The starting design is a 121-residue nanobody that lays its three CDRs and part of its framework against a mostly helical patch of a DUF4248 domain-containing protein from Bacteroides. All structures and binding outcomes here are computed, not measured.

Target: MENHCIEEPFVIRSYSKSELAHLYNPDMPIVPAMRKMRYWISRNPDLHKAMYQAAESPGDHRYTRRQVRLIVNTLGEP

Starting nanobody: QVQLVESGGGLVQAGGSLRLSCAASGFTGIVKVMRWYRQAPGKEREWVAAILVADDSTYYADSVKGRFTISRDNAKNTVYLQMNSLKPEDTAVYYCNVLERLARHHLEDYWGQGTQVTVSA

This is the structural model for those sequences.
Amino acid sequence: MENHCIEEPFVIRSYSKSELAHLYNPDMPIVPAMRKMRYWISRNPDLHKAMYQAAESPGDHRYTRRQVRLIVNTLGEP
Amino acid sequence: QVQLVESGGGLVQAGGSLRLSCAASGFTGIVKVMRWYRQAPGKEREWVAAILVADDSTYYADSVKGRFTISRDNAKNTVYLQMNSLKPEDTAVYYCNVLERLARHHLEDYWGQGTQVTVSA
Repeated sequence: MENHCIEEPFVIRSYSKSELAHLYNPDMPIVPAMRKMRYWISRNPDLHKAMYQAAESPGDHRYTRRQVRLIVNTLGEP
Repeated sequence: QVQLVESGGGLVQAGGSLRLSCAASGFTGIVKVMRWYRQAPGKEREWVAAILVADDSTYYADSVKGRFTISRDNAKNTVYLQMNSLKPEDTAVYYCNVLERLARHHLEDYWGQGTQVTVSA
């Protein structure tokens, strides 16, 4: 088995909520990973306020590019 | 060991100004967000303002927007809250909060002990 050193840069774009949750916690099942994402967003009221100022809602199945940028700027890249 | 020390609180008349400071030290990771919260007697702690270290973008609670300004000193891990046009309803203990990223999957936040702001009518 060859030495694996391939790391793709994280791209700021729209992601499904499950997809982004997996990127942040790849060793965790999807449901707990999504719960952890919601937890961190709720603990950061600046992030929560900024994420839901426009047409986006907590019930959406995706994070927009704008929301992903806010998440990364607050929490760091996955 | 992380330490957050708030200062600058006091008694001021309505319409006056105060500047709060929070000196932060002891971080071993990357500081991501610096924030102010406040808690009035008998009320829940509420968020006031935040500044993101990545791009210095700022965010405010609706109750303070236009009157308060959050800023930071890049060199010192110090965050400030300039409070203008103070009202009696701004009376509270003000707390500094800092979010630190210690590792890819490890974030922690820290709280200061608070500084009292009292605004008299």

Numbering is sequential along each chain, not an antibody scheme. Binder R35, Y37, W47 and D62 gather around target N44, P45, D46 and K49, while parts of CDR1 and CDR2 cover target N73 and T74 near the end of a helix. CDR3 reaches the target's tail, G76 to P78, as well as its W40 and R43. Each round mutates the best design so far, the incumbent.

In round 1, with the starting design as baseline, Y59->I plus R101->Y sharply lowers predicted affinity. Binder Y59 rests on target D46 and A50, and binder R101 hydrogen-bonds to the backbone of target L75 and E77. The variant has no reliable pose, so either loss could be responsible.

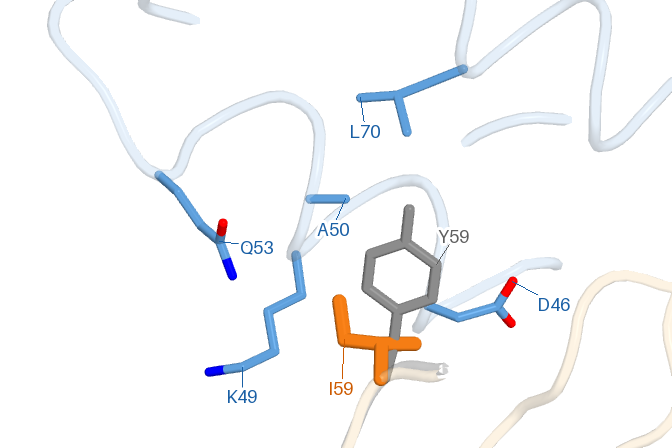
Y59->I laid onto the earlier pose near target D46 and A50, with the old side chain gray, the new one orange and target residues blue. Only one of the repeated predictions is pictured each time, with dashes for its possible hydrogen bonds; the description keeps to bonds found in a majority of the models.

In round 2, D55->Q with R101->H renders the modelled binder far less sticky. CDR2's D55 normally hydrogen-bonds to target N73, and histidine probably lacks arginine's reach toward the tail, though no dependable complex emerges to show it.

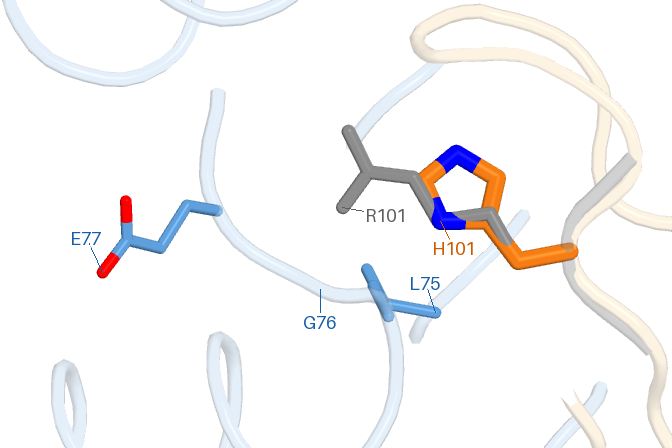
R101->H laid onto the earlier pose beside target L75, G76 and E77.

Round 3 sets R35->S and R101->K against the incumbent: predicted much weaker. Serine cannot reproduce binder R35's salt bridge to target D46 and may also miss its hydrogen bond to target N44. Lysine keeps the charge at 101 but lacks arginine's spread of donors. The pose is uncertain, and the two effects cannot be separated.

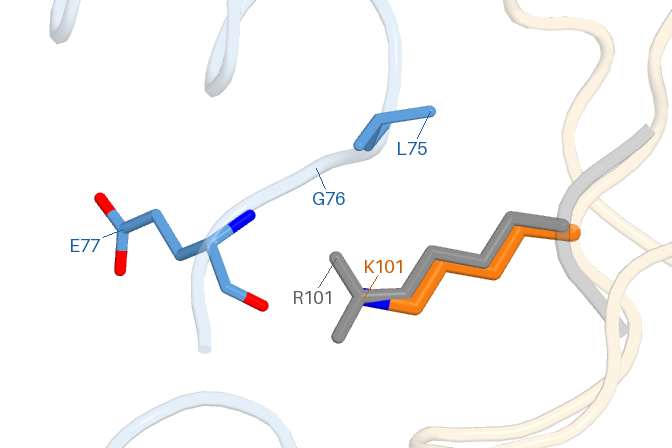
R101->K laid onto the earlier pose beside target L75, G76 and E77.

What K32->Y with R35->A does to computed binding in round 4 is greatly reduce it. Binder K32 lies against target T74, and where a tyrosine would go is unresolved. Removing R35's charge opposite target D46 is a plausible cause shared with the previous round.

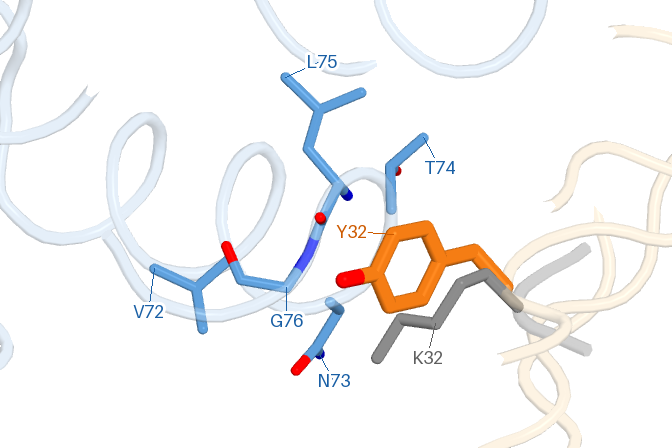
K32->Y laid onto the earlier pose near target V72 through G76.

Introduced in round 5, K32->R and A54->T give an improved predicted affinity. Where lysine only leans on target T74, binder R32 hydrogen-bonds to the backbone of target V72, N73 and T74. Carbonyls at a helix's end lack their usual partners, and a guanidinium suits them well. Binder T54 only grazes target N73, which alanine sat against, so arginine is the likelier contributor, though it is not tested alone. Both mutations carry forward.

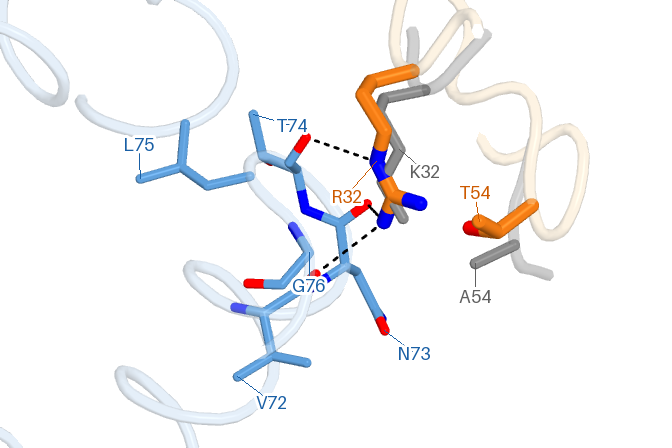
K32->R and A54->T beside target V72, N73 and T74.

With L52->F and E108->D in place in round 6, the target is expected to be engaged worse than by the incumbent. Binder F52 extends leucine's contact with target N73 to T74, but binder R32 loses its hydrogen bond to T74, suggesting that the ring crowds the helix end. In CDR3, D108 gives up a faint touch on target W40.

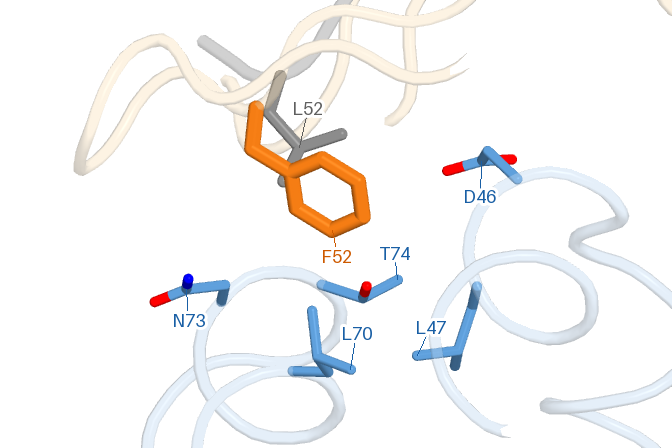
L52->F near target L70, N73 and T74.

In round 7, T54->R with Y59->V raises predicted affinity over the incumbent. Binder R54 skims target N73 much as threonine does. The smaller V59 keeps target D46 and trades target A50 for K49, while binder R35 regains its packing against D46. CDR3 sheds contacts with target W40 and P26. A better fit around target D46 may explain the gain, and this variant becomes the incumbent.

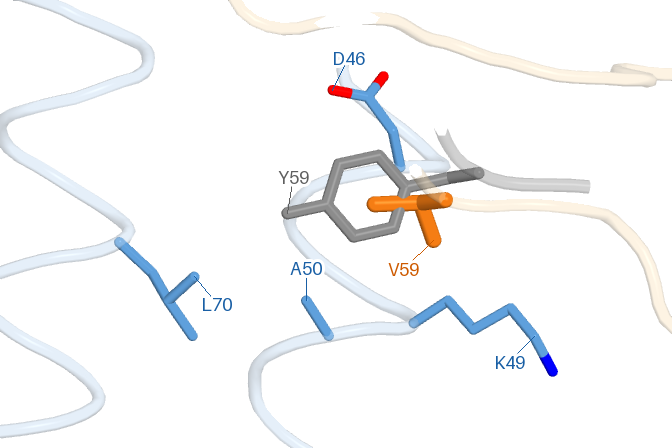
Y59->V near target D46, K49 and A50.

In round 8, L52->K and D109->I leave the binder far less sticky in the prediction. Isoleucine cannot make binder D109's salt bridge to target R43, and lysine puts a charge where leucine nestles against target N73. Either could be costly, and the variant cannot be placed with confidence.

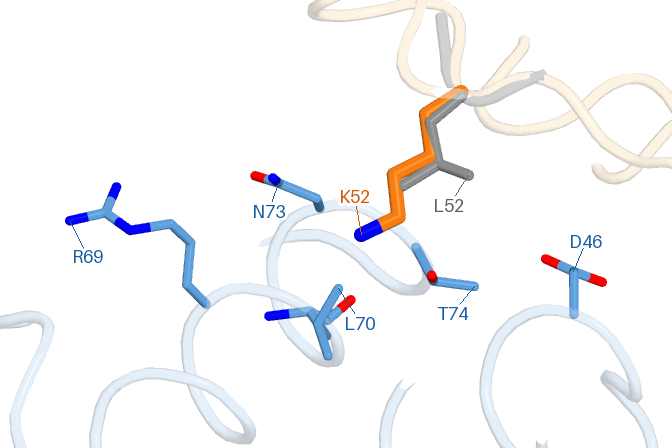
L52->K laid onto the earlier pose near target L70, N73 and T74.

Round 9 compares V59->Y plus R104->S with the incumbent: computed to be much weaker. Tyrosine returns to its original contacts, target D46 and A50. Serine loses binder R104's packing against target P78, and the neighbouring binder H105 loses its hydrogen bond to the backbone of target Y24. A loosened CDR3 may compound any cost of the reversal.

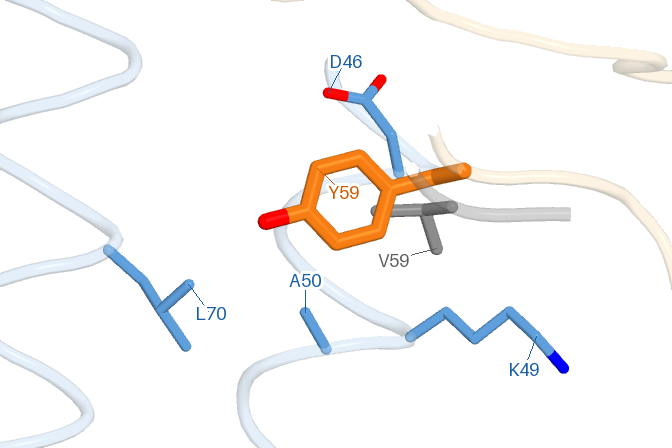
V59->Y near target D46, K49 and A50.

In round 10, the effect of V33->L with R104->D on modelled binding is a large reduction. Binder V33 sits on target T74, where leucine may be too bulky. Aspartate replaces the long side chain lying on target P78 and brings a negative charge toward an acidic tail. Without a trustworthy pose, both explanations are inferences.

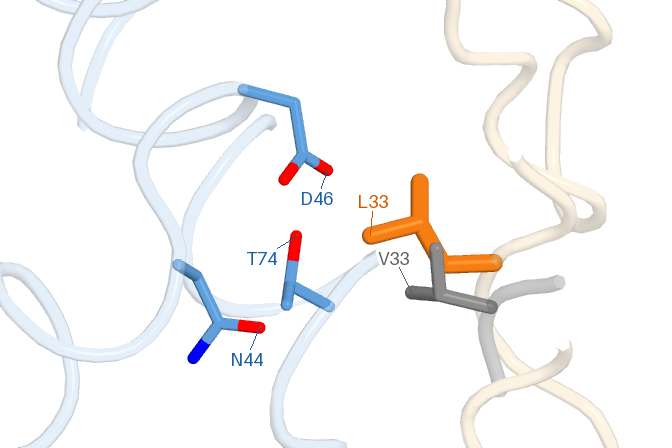
V33->L near target N44, D46 and T74.

Brought in together in round 11, R32->K and R104->S give a severely compromised predicted affinity. No convincing pose results, but lysine at 32 previously lacked arginine's hydrogen bonds to the helix end, and serine at 104 previously lost hold of target P78. The variant probably suffers at both sites.

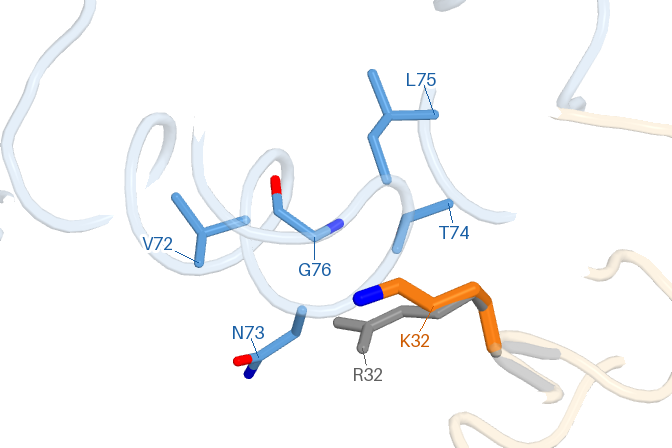
R32->K laid onto the earlier pose beside target V72, N73 and T74.

With L52->I and S57->L in round 12, the target is predicted to be engaged better than by the incumbent. Binder I52 stays against target N73, and L57 brushes target L70, where serine makes no lasting contact. Binder R32 adds packing on target T74, while binder R101 loses its hydrogen bond to target L75. Extra hydrophobic cover may help, although these small shifts do not clearly explain the gain. Both mutations are kept.

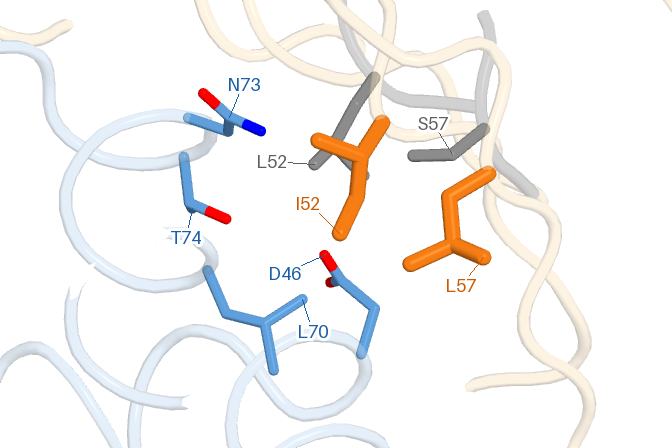
L52->I and S57->L near target L70, N73 and T74.

In round 13, D55->E with D109->E keeps computed affinity near the incumbent's baseline. The longer E55 retains the hydrogen bond to target N73, lies along target R69, L70 and N73, and forms a salt bridge with R69. Binder I52 comes off N73, perhaps offsetting that. Binder E109 preserves the bridge to target R43, and the incumbent stays.

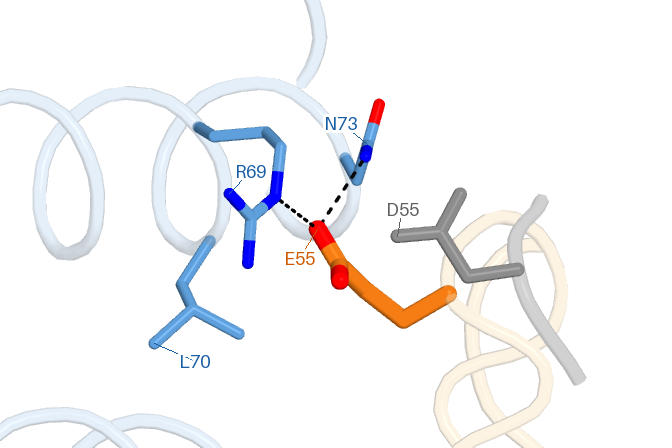
D55->E beside target R69, L70 and N73.

In round 14, A50->S with L107->G makes the modelled binder less sticky. Serine adds a hydrogen bond to alanine's contact with target D46, but glycine removes the leucine seated on target W40 and L75. Binder R101 also loses its bond to target E77, and binder R104 leaves target P78, as though L107 steadies much of CDR3.

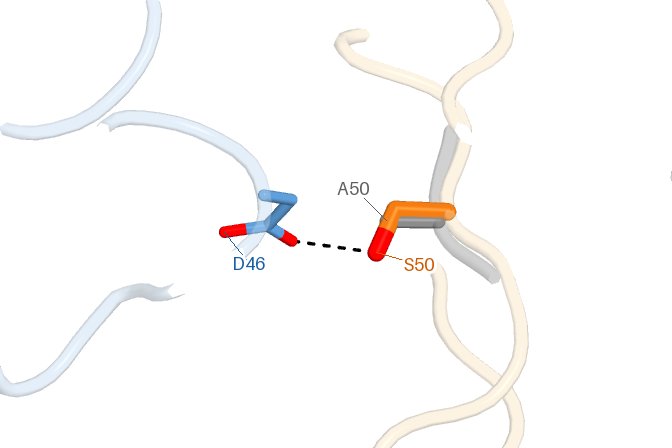
A50->S beside target D46.

Round 15 weighs D55->E and H106->Q against the incumbent: about equivalent in predicted binding. Binder E55 again gains target R69 while binder I52 loses target N73. Neither side chain at 106 holds on to the target, and a new hydrogen bond from binder R104 to the backbone of target P78 brings no evident net benefit. Neither mutation is kept.

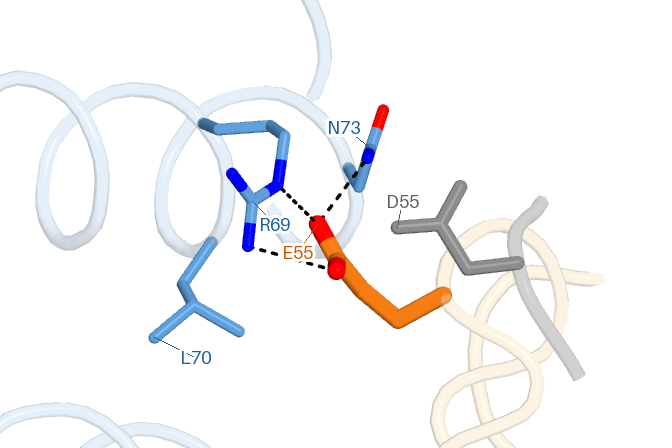
D55->E with target R69, L70 and N73.

What V53->L with D109->E does to expected binding in round 16 is essentially nothing, so the incumbent stands. Binder position 53 has no stable target contact either way, and glutamate pairs with target R43 just as aspartate does.

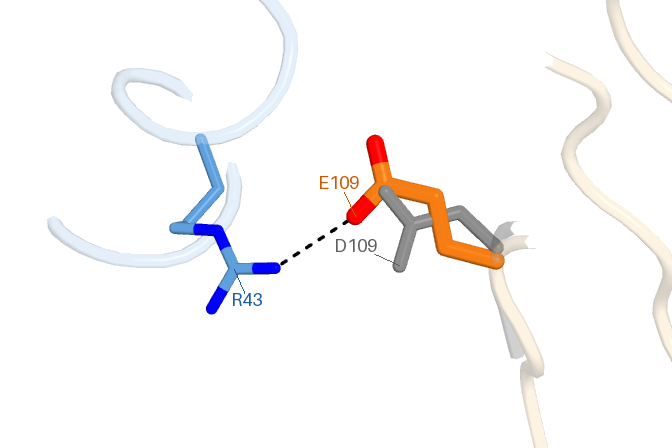
D109->E beside target R43.

Introduced in round 17, V31->I and D55->E give a roughly conserved predicted affinity and are not retained. Binder position 31 stays off the interface, and the contact changes of round 15 recur. In every pairing tried, the extra salt bridge to target R69 comes with binder I52 leaving target N73.

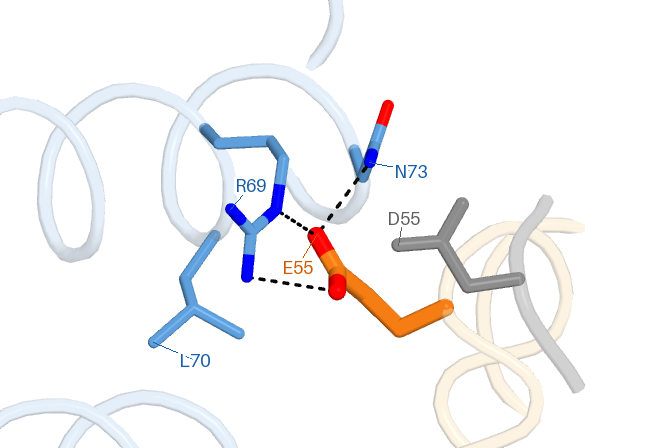
D55->E near target R69, L70 and N73.

With V31->I and D109->E in round 18, the target is engaged, by computation, about as well as by the incumbent. Binder I31 again finds no steady partner and E109 keeps the bridge to target R43, suggesting that charge matters more than length there. The incumbent is unchanged.

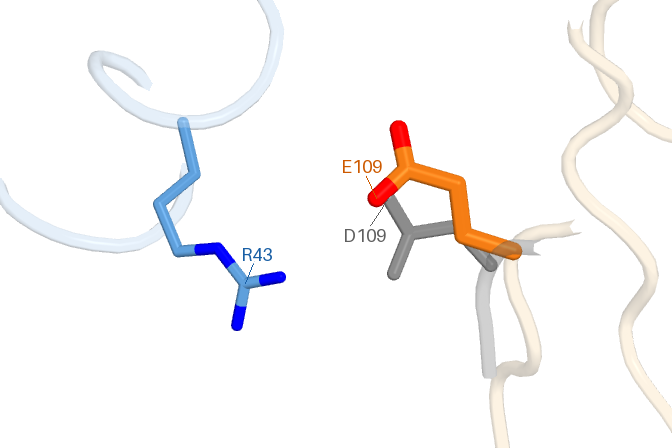
D109->E with target R43.

The best design overall comes from round 12. It carries K32->R, L52->I, A54->R, S57->L and Y59->V, has a confidently modelled interface, and is predicted to bind far better than the start.

Final nanobody: QVQLVESGGGLVQAGGSLRLSCAASGFTGIVRVMRWYRQAPGKEREWVAAIIVRDDLTVYADSVKGRFTISRDNAKNTVYLQMNSLKPEDTAVYYCNVLERLARHHLEDYWGQGTQVTVSA

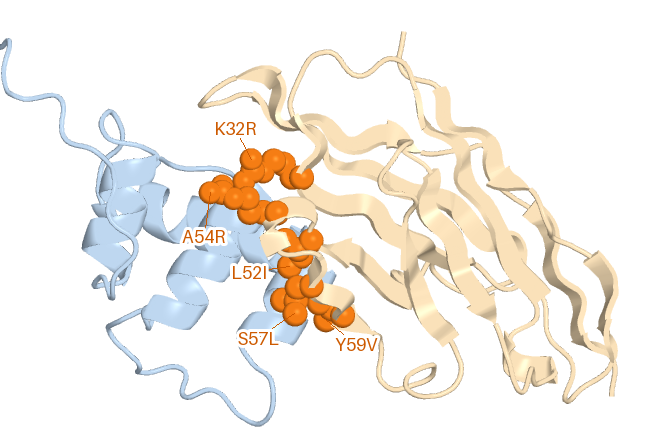
The whole final complex, with the target pale blue, the binder pale orange and side chains that differ from the start as orange spheres.

Against this target, the predictions favor a binder with arginine at 32 to meet the backbone at the helix end, at 35 to pair with target D46, and at 101 and 104 to hold the tail. They also favor leucine at binder position 107 against target W40 and L75, and either acidic residue at 109 opposite target R43. In CDR2, the preferred combination has compact aliphatic residues at 52 and 59, leucine at 57, arginine at 54 and either acid at 55. Framework Y37, W47 and D62 cover target P45, D46 and K49 but are never varied, while binder positions 31, 53 and 106 tolerate the substitutions tried.

The predictions disfavor variants that replace the arginines at 32, 35, 101 or 104, put an aromatic or charged residue at 52, strip the side chain from 107 or remove the charge at 109. Because every round changes two residues, each of these preferences is an inference from paired mutations.